User: The target is a DUF5678 domain-containing protein from Chloroflexota.

Target sequence: MALASIKLPQETLNDLGQMANSVGANPSELADKAIRQYLRREAEKKIAREEAVFQTQHGELLERYNSQFIAMHQGQVVDHDQDELALYLRIRKQYPSIGILIKQVTSEPEIVWHVHSPRMEND

Starting nanobody, numbered sequentially along its chain: QLQLVESGGGLVQAGGSLRLSCTASGSLYFMGWFRQGPGKEREFVASIFIGSGGIYYVDSVKGRFTISRDNAKNTLYLQMNSLKSEDTAVYYCAADNPVTPGSGLHWGKGTRVTVSS

The predicted pose of the binder on its target:
Amino acid sequence: MALASIKLPQETLNDLGQMANSVGANPSELADKAIRQYLRREAEKKIAREEAVFQTQHGELLERYNSQFIAMHQGQVVDHDQDELALYLRIRKQYPSIGILIKQVTSEPEIVWHVHSPRMEND
Amino acid sequence: QLQLVESGGGLVQAGGSLRLSCTASGSLYFMGWFRQGPGKEREFVASIFIGSGGIYYVDSVKGRFTISRDNAKNTLYLQMNSLKSEDTAVYYCAADNPVTPGSGLHWGKGTRVTVSS
């Protein structure tokens, strides 16, 4: 069910209004920015957790999925394929709005592609 | 917010060439080109996966189209050679961030390519 509106405690609304006034900002825009920043940080945490699980389970994953791409969600492999594009498109169709870790399972559990890609950013 | 700006479309005769570009902001996992011809659904053309370095093409463009990326500028290019009338379409740049919550695949507004015989 899609959200249409959300009720917040009056204390929160008052604090939002006072902050918005003090910085000369629109309260709705300030709230939207804050919510987007929170959601972004939560997605970053999720991907970091999936990466940690991948590293911990690397030996088992290598036995099952050597040279394949896997998709990890909530600490589990939810799909896999030798074809990276096929896997990616399938995952985006099934999980259109959620961060899913997709990685190739190789003998080196560390991210080696930073040697082949001179620029890498973690957000 | 991820923003995509395409350019480079136009009118060209069959056998000719065009180069499309797409500039994106932020960290990216996937960048690619899709196209939609008259009366057709949007279809995959070419892509680059940032982490793996994987490059993929639909069979109908292999050998004619080359996708590349300028990492420093987060700019994606599609060099289109030996164009055919079947390549006529609106070409869309698409991108995905590794950590963008709730957004799915992001799309540009598209750039029109018309190949005349």

All structures and outcomes here are computed predictions, untested by experiment.

Is binding lower or higher after changing the binder's Y to K at position 56 and P to E at position 98?

Expert: Lower, by prediction, so the starting design remains the running best. Binder Y56 hydrogen-bonds to target E84 and rests against E84 and L85, while binder P98 only grazes target I47. The variant cannot be placed reliably, and neither edit can be blamed alone.

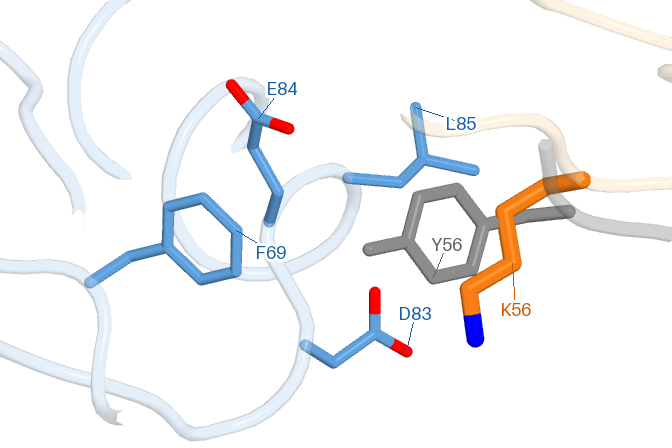
Y to K at position 56 near target E84 and L85, with the old side chain gray, the new one orange and target residues blue. In every panel, a dashed line is a polar contact in that particular model; a bond that most other predictions lack is treated as absent in the text.

User: Is P to I at position 98 with L to I at position 105 an improvement over the running best?

Expert: Yes, a predicted improvement, and both edits carry forward. Where proline made little contact, binder I98 lies against target I102, and its backbone hydrogen-bonds to target R92. Binder I105 meets target Y88, as leucine did. The added nonpolar contact may help, though the two edits are not separated here.

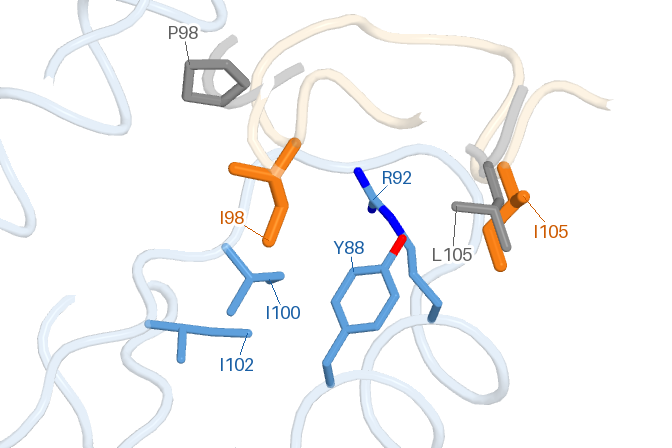
P to I at position 98 and L to I at position 105, with target Y88, R92, I100 and I102.

User: Does G to N at position 54 weaken binding?

Expert: No, it strengthens predicted binding and joins the running best. Glycine hardly reached target E84, whereas asparagine hydrogen-bonds to it. An amide donor suits a carboxylate, which plausibly explains the gain. Binder Y56 meanwhile moves its hydrogen bond to the backbone of target E84.

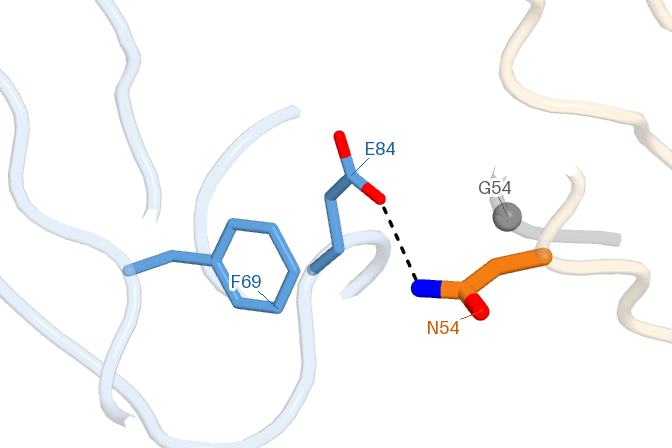
G to N at position 54, beside target F69 and E84.

User: Claim: I to P at position 98 with P to Y at position 101 beats the running best. Agree or disagree?

Expert: Disagree; it is predicted to bind worse. In the running best, binder I98 contacts target Y88 and I102 and forms a backbone hydrogen bond with target I100; proline gives these up. Binder Y101 meets target R40 and A43 instead of L39 and A43. The binder also shifts, losing contacts with target I47 and S97.

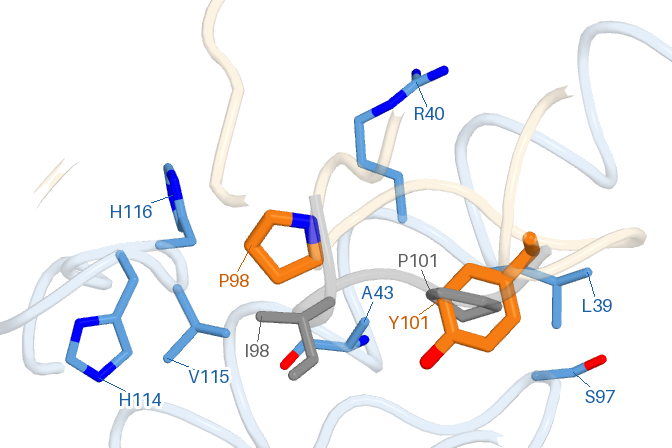
I to P at position 98 and P to Y at position 101, with target L39, R40, A43 and S97.

User: Is the variant with V to G at position 99 a stronger binder?

Expert: No, it is expected to bind about as well, and the running best stands. Valine sat against target I47, which glycine only brushes, so that contact seems dispensable.

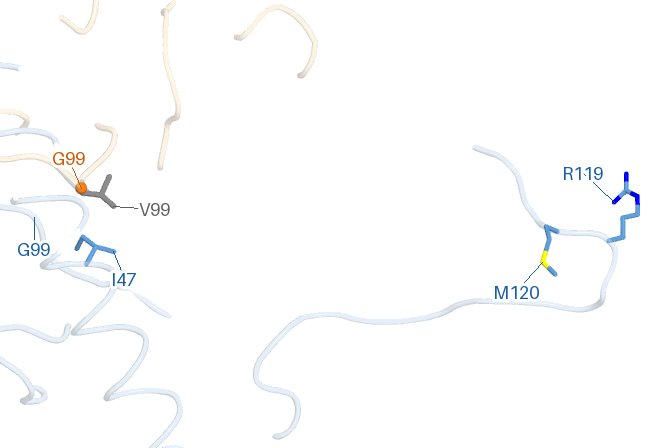
V to G at position 99, near target I47 and G99.

User: Describe the change in predicted affinity from I to L at position 105.

Expert: Predicted affinity falls sharply. Isoleucine fits against target Y88 and R92, while leucine scarcely reaches Y88. The binder shifts, and its I98 loses target Y88, I100 and I102. The two side chains are isomers, so shape probably matters: branching next to the backbone may help seat this loop.

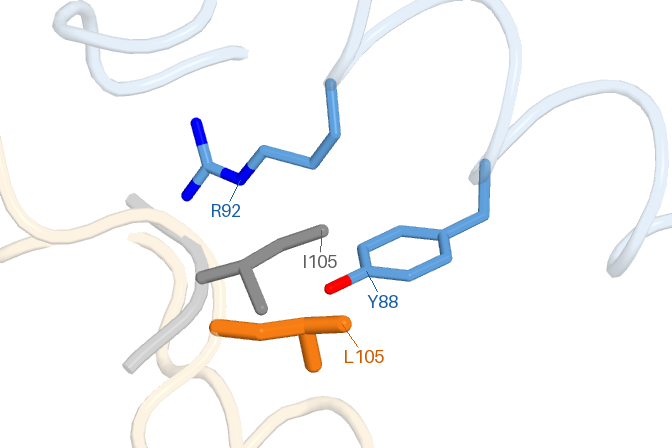
I to L at position 105, beside target Y88 and R92.

User: Is binding lower or higher after Y to F at position 29, F to V at position 30 and T to H at position 100?

Expert: Lower, as modelled. Lacking the hydroxyl, binder F29 keeps its contacts with target Y88 and I102 but loses the hydrogen bond to E84. Binder V30 still meets target Y88, though binder I105 no longer does, and binder H100 settles against target R40. Any of the edits could contribute.

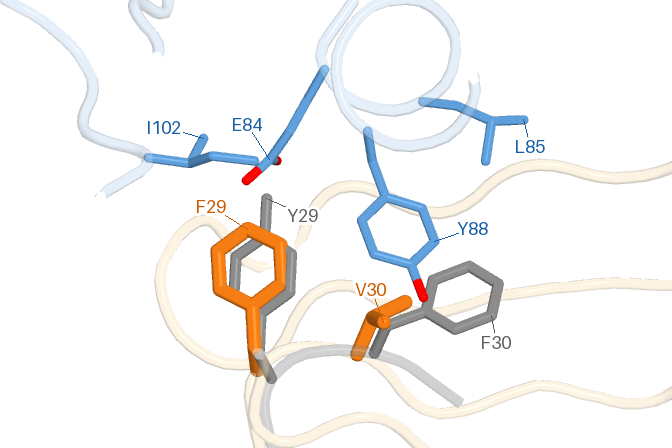
Y to F at position 29 and F to V at position 30, with target E84, L85, Y88 and I102.

User: Is V to S at position 99 an improvement over the running best?

Expert: No, it is predicted to be on par, so valine stays. Serine contacts target I47 just as valine does, again suggesting that this position needs no hydrophobic side chain.

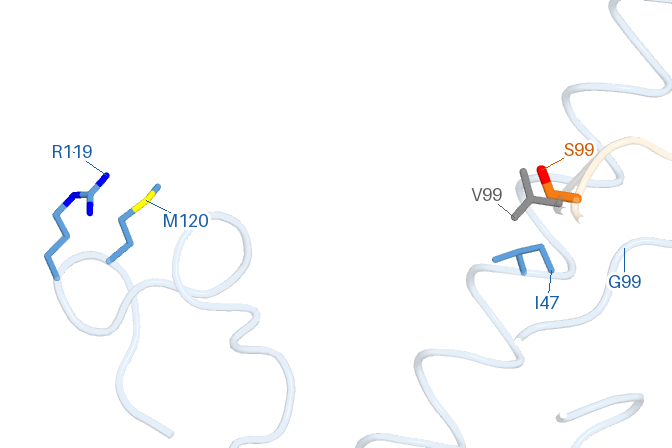
V to S at position 99, near target I47 and G99.

User: Does combining Y to W at position 29, Y to I at position 56 and S to D at position 103 weaken binding?

Expert: Yes, predicted binding is much weaker. Binder W29 and I56 keep their nonpolar contacts, but both positions lose hydrogen bonds to target E84. Binder D103 trades serine's hydrogen bond with target R92 for a salt bridge to R36. The binder shifts, and its I98 loses target I100 and I102. The new charge pair apparently cannot offset all this.

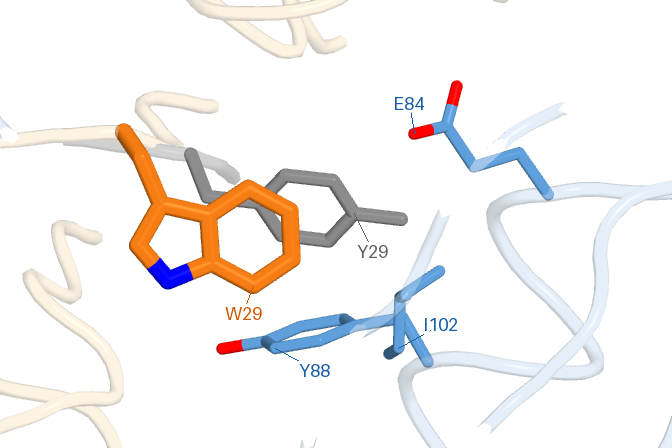
Y to W at position 29, with target E84, Y88 and I102.

User: Claim: T to G at position 100 gives a better binder than the running best. Agree or disagree?

Expert: Agree, it is predicted to bind better and becomes the running best. Neither residue makes much target contact. Nearby, binder S103 gains a hydrogen bond to the backbone of target I98, while binder G102 loses one to target S97. Glycine's flexibility may let the loop settle more comfortably.

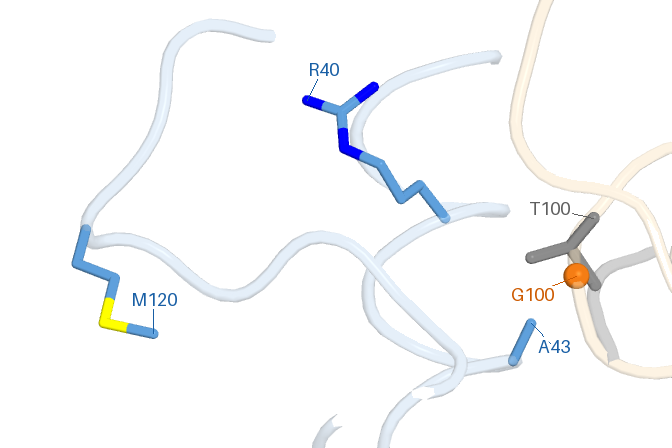
T to G at position 100, near target R40 and A43.

User: Does I to P at position 98, on its own, make a stronger binder?

Expert: No, a weaker one in the prediction. The backbone hydrogen bond with target I100 survives, but the contacts with target Y88 and I102 disappear. This isolates the value of isoleucine, probably as cover for that hydrophobic patch.

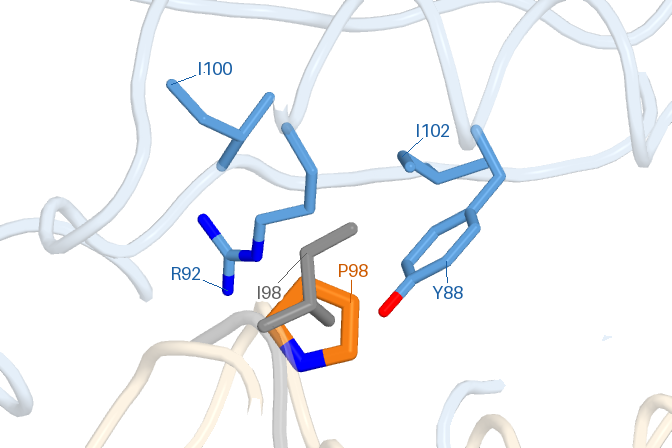
I to P at position 98, with target Y88, R92, I100 and I102.

User: Describe the change in predicted affinity from P to E at position 101 and S to E at position 103.

Expert: Predicted affinity holds steady, and neither edit is kept. Binder E101 exchanges target L39 and R40 for A43, I98 and a hydrogen bond to the G99 backbone. Binder E103 loses serine's hydrogen bonds to target R92 and I98, while binder G102 regains its bond to target S97. Gains and losses may cancel.

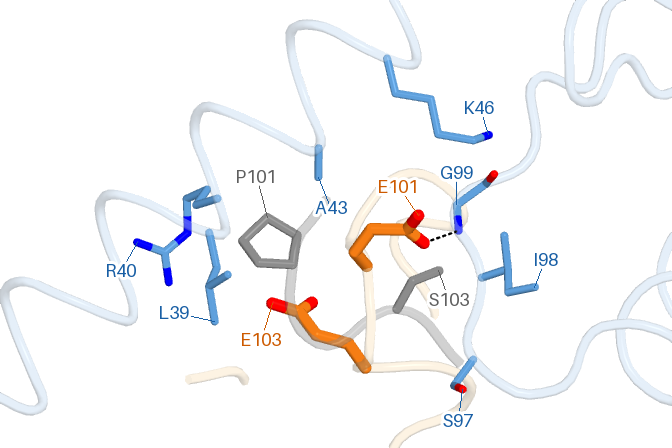
P to E at position 101 and S to E at position 103, with target L39, R40, A43, S97, I98 and G99.

User: Is binding lower or higher after S to R at position 27, S to V at position 52 and G to D at position 104?

Expert: Far lower, by prediction, with no dependable bound structure. Valine cannot reproduce the hydrogen bond from binder S52 to target E84. Binder G104 lay close to target R92 and P96, where a side chain might fit poorly, and binder S27 had no lasting contact. The individual effects remain unresolved.

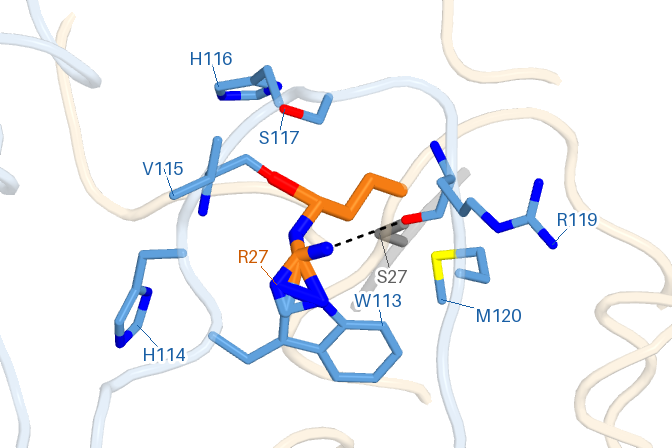
S to R at position 27, with target W113 through S117, R119 and M120.

User: Is D to N at position 96 an improvement over the running best?

Expert: No, it is a large predicted step backward. Binder D96 sits against target Y88, hydrogen-bonds to it and forms a salt bridge with target R92. Asparagine is similar in size but neutral, and the variant has no reliable placement, which suggests that the charge matters.

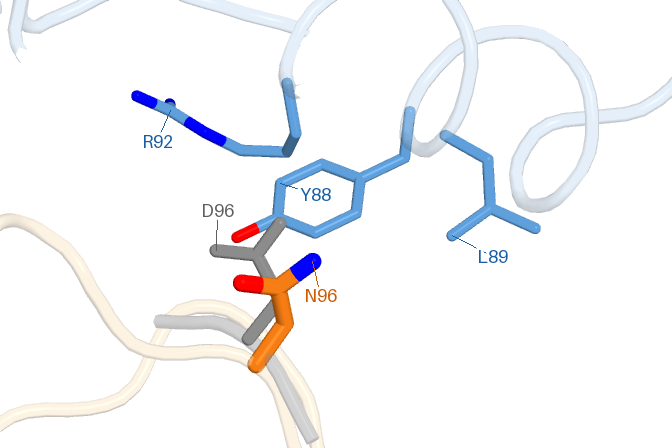
D to N at position 96, with target Y88, L89 and R92.

User: Does S to K at position 27 with G to Y at position 104 weaken binding?

Expert: Yes, greatly, according to the prediction. Binder position 27 still has no stable contact, and binder Y104 only skims target R92 and P96, as glycine did. Binder S103 even gains a backbone hydrogen bond to target R92. The contacts do not explain this drop.

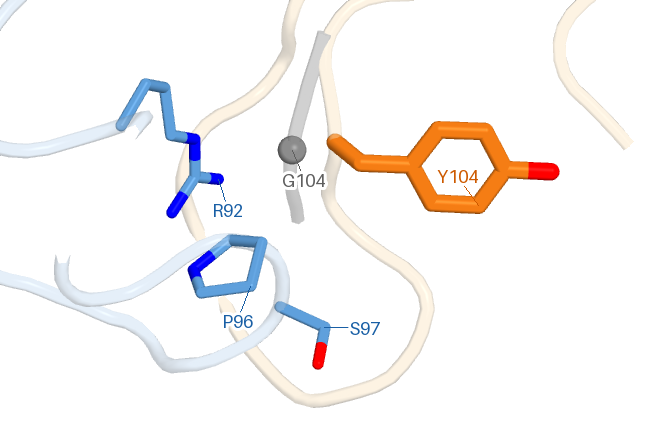
G to Y at position 104, near target R92, P96 and S97.

User: Claim: D to M at position 96 gives a better binder than the running best. Agree or disagree?

Expert: Disagree; it is predicted to bind far worse, and no trustworthy complex emerges. Methionine's nonpolar chain cannot replace aspartate's polar bonds to target Y88 and R92. Both neutral replacements fare badly, supporting a role for the salt bridge.

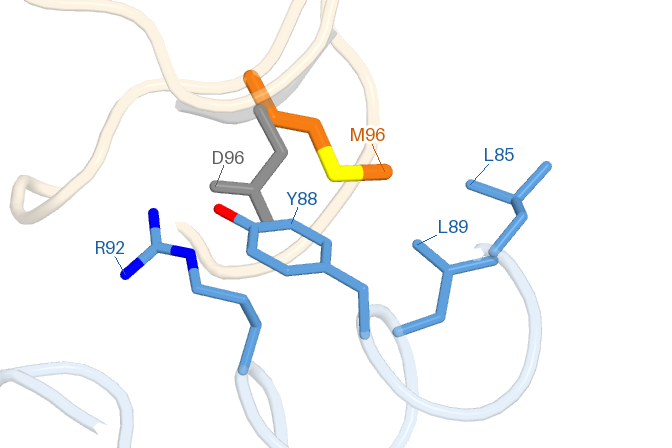
D to M at position 96, with target L85, Y88, L89 and R92.

User: Is the variant with S to W at position 27, Y to S at position 56 and I to V at position 98 a stronger binder?

Expert: No, it is modelled as weaker. Binder S56 loses the hydrogen bond to target E84 and most contact with L85. Binder V98 keeps the backbone bond to target I100 but loses Y88 and I102, and binder W27 finds no steady partner. The two smaller side chains probably leave the interface underfilled.

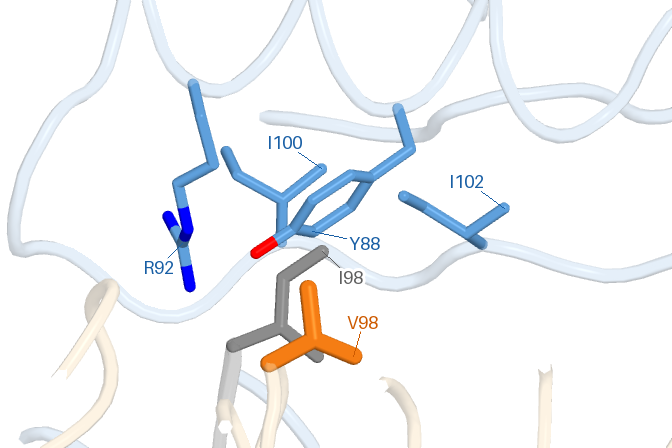
I to V at position 98, with target Y88, R92, I100 and I102.

User: Describe the change in predicted affinity from V to G at position 99, P to Y at position 101 and G to N at position 102.

Expert: Predicted affinity rises, and all three edits enter the running best. Binder Y101 keeps proline's contacts with target L39 and R40, and also lies against R36 and hydrogen-bonds to it. Binder G99 loosens contact with target I47, and binder N102 has no steady partner. Binder I98 gains a backbone hydrogen bond to target R92, while binder S103 loses its bond to target I98.

Tyrosine's reach may help, but no variant isolates it, and it fared worse earlier alongside proline at binder position 98.

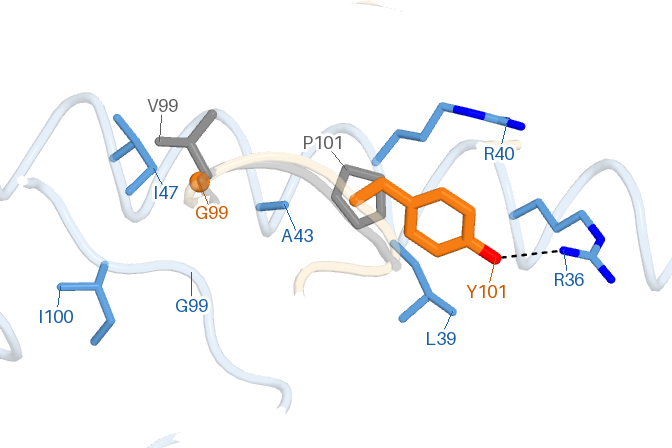
P to Y at position 101 and V to G at position 99, with target R36, L39, R40, A43 and I47.

User: Is binding lower or higher after S to T at position 27?

Expert: Neither; predicted binding is essentially the same, so serine stays. Neither side chain makes a stable contact with the target.

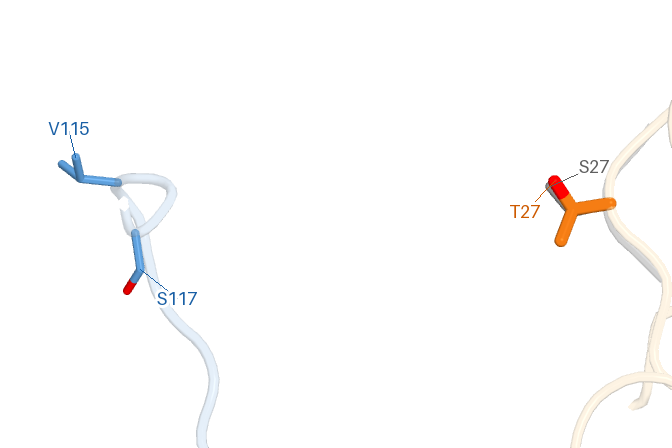
S to T at position 27, with target V115 and S117.

User: Which design is best overall?

Expert: The running best, predicted to bind far better than the start, with a confidently modelled interface. Its new residues are N54, I98, G99, G100, Y101, N102 and I105.

Its sequence: QLQLVESGGGLVQAGGSLRLSCTASGSLYFMGWFRQGPGKEREFVASIFIGSGNIYYVDSVKGRFTISRDNAKNTLYLQMNSLKSEDTAVYYCAADNIGGYNSGIHWGKGTRVTVSS

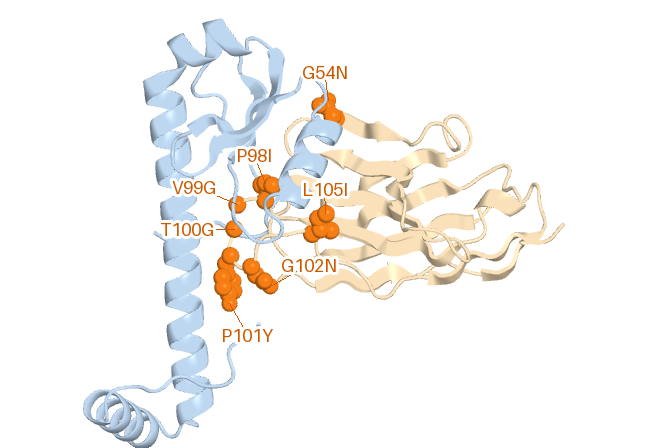
The whole final complex, with the target pale blue, the binder pale orange and side chains that differ from the start as orange spheres.

User: What does this target want from a binder?

Expert: The predictions favor nonpolar cover for target L85, Y88 and I102, bordered by polar partners for target E84 and R92. Binder Y29, F30, F44, F49 and Y56 supply aromatic surfaces. Isoleucine is preferred over proline at binder position 98 and over leucine at 105. Binder Y29, S52, N54 and Y56 donate hydrogen bonds to target E84, while negatively charged binder D96 engages target Y88 and R92. Glycine suits binder position 100, and Y101, in its final loop setting, reaches target R36.

Binder position 99 tolerates small residues, and 27 accepts threonine. The predictions argue against neutralizing binder D96, shrinking I98 or reshaping I105. Removing donors to target E84 or replacing binder G104 also looks risky, although that evidence comes only from combined edits.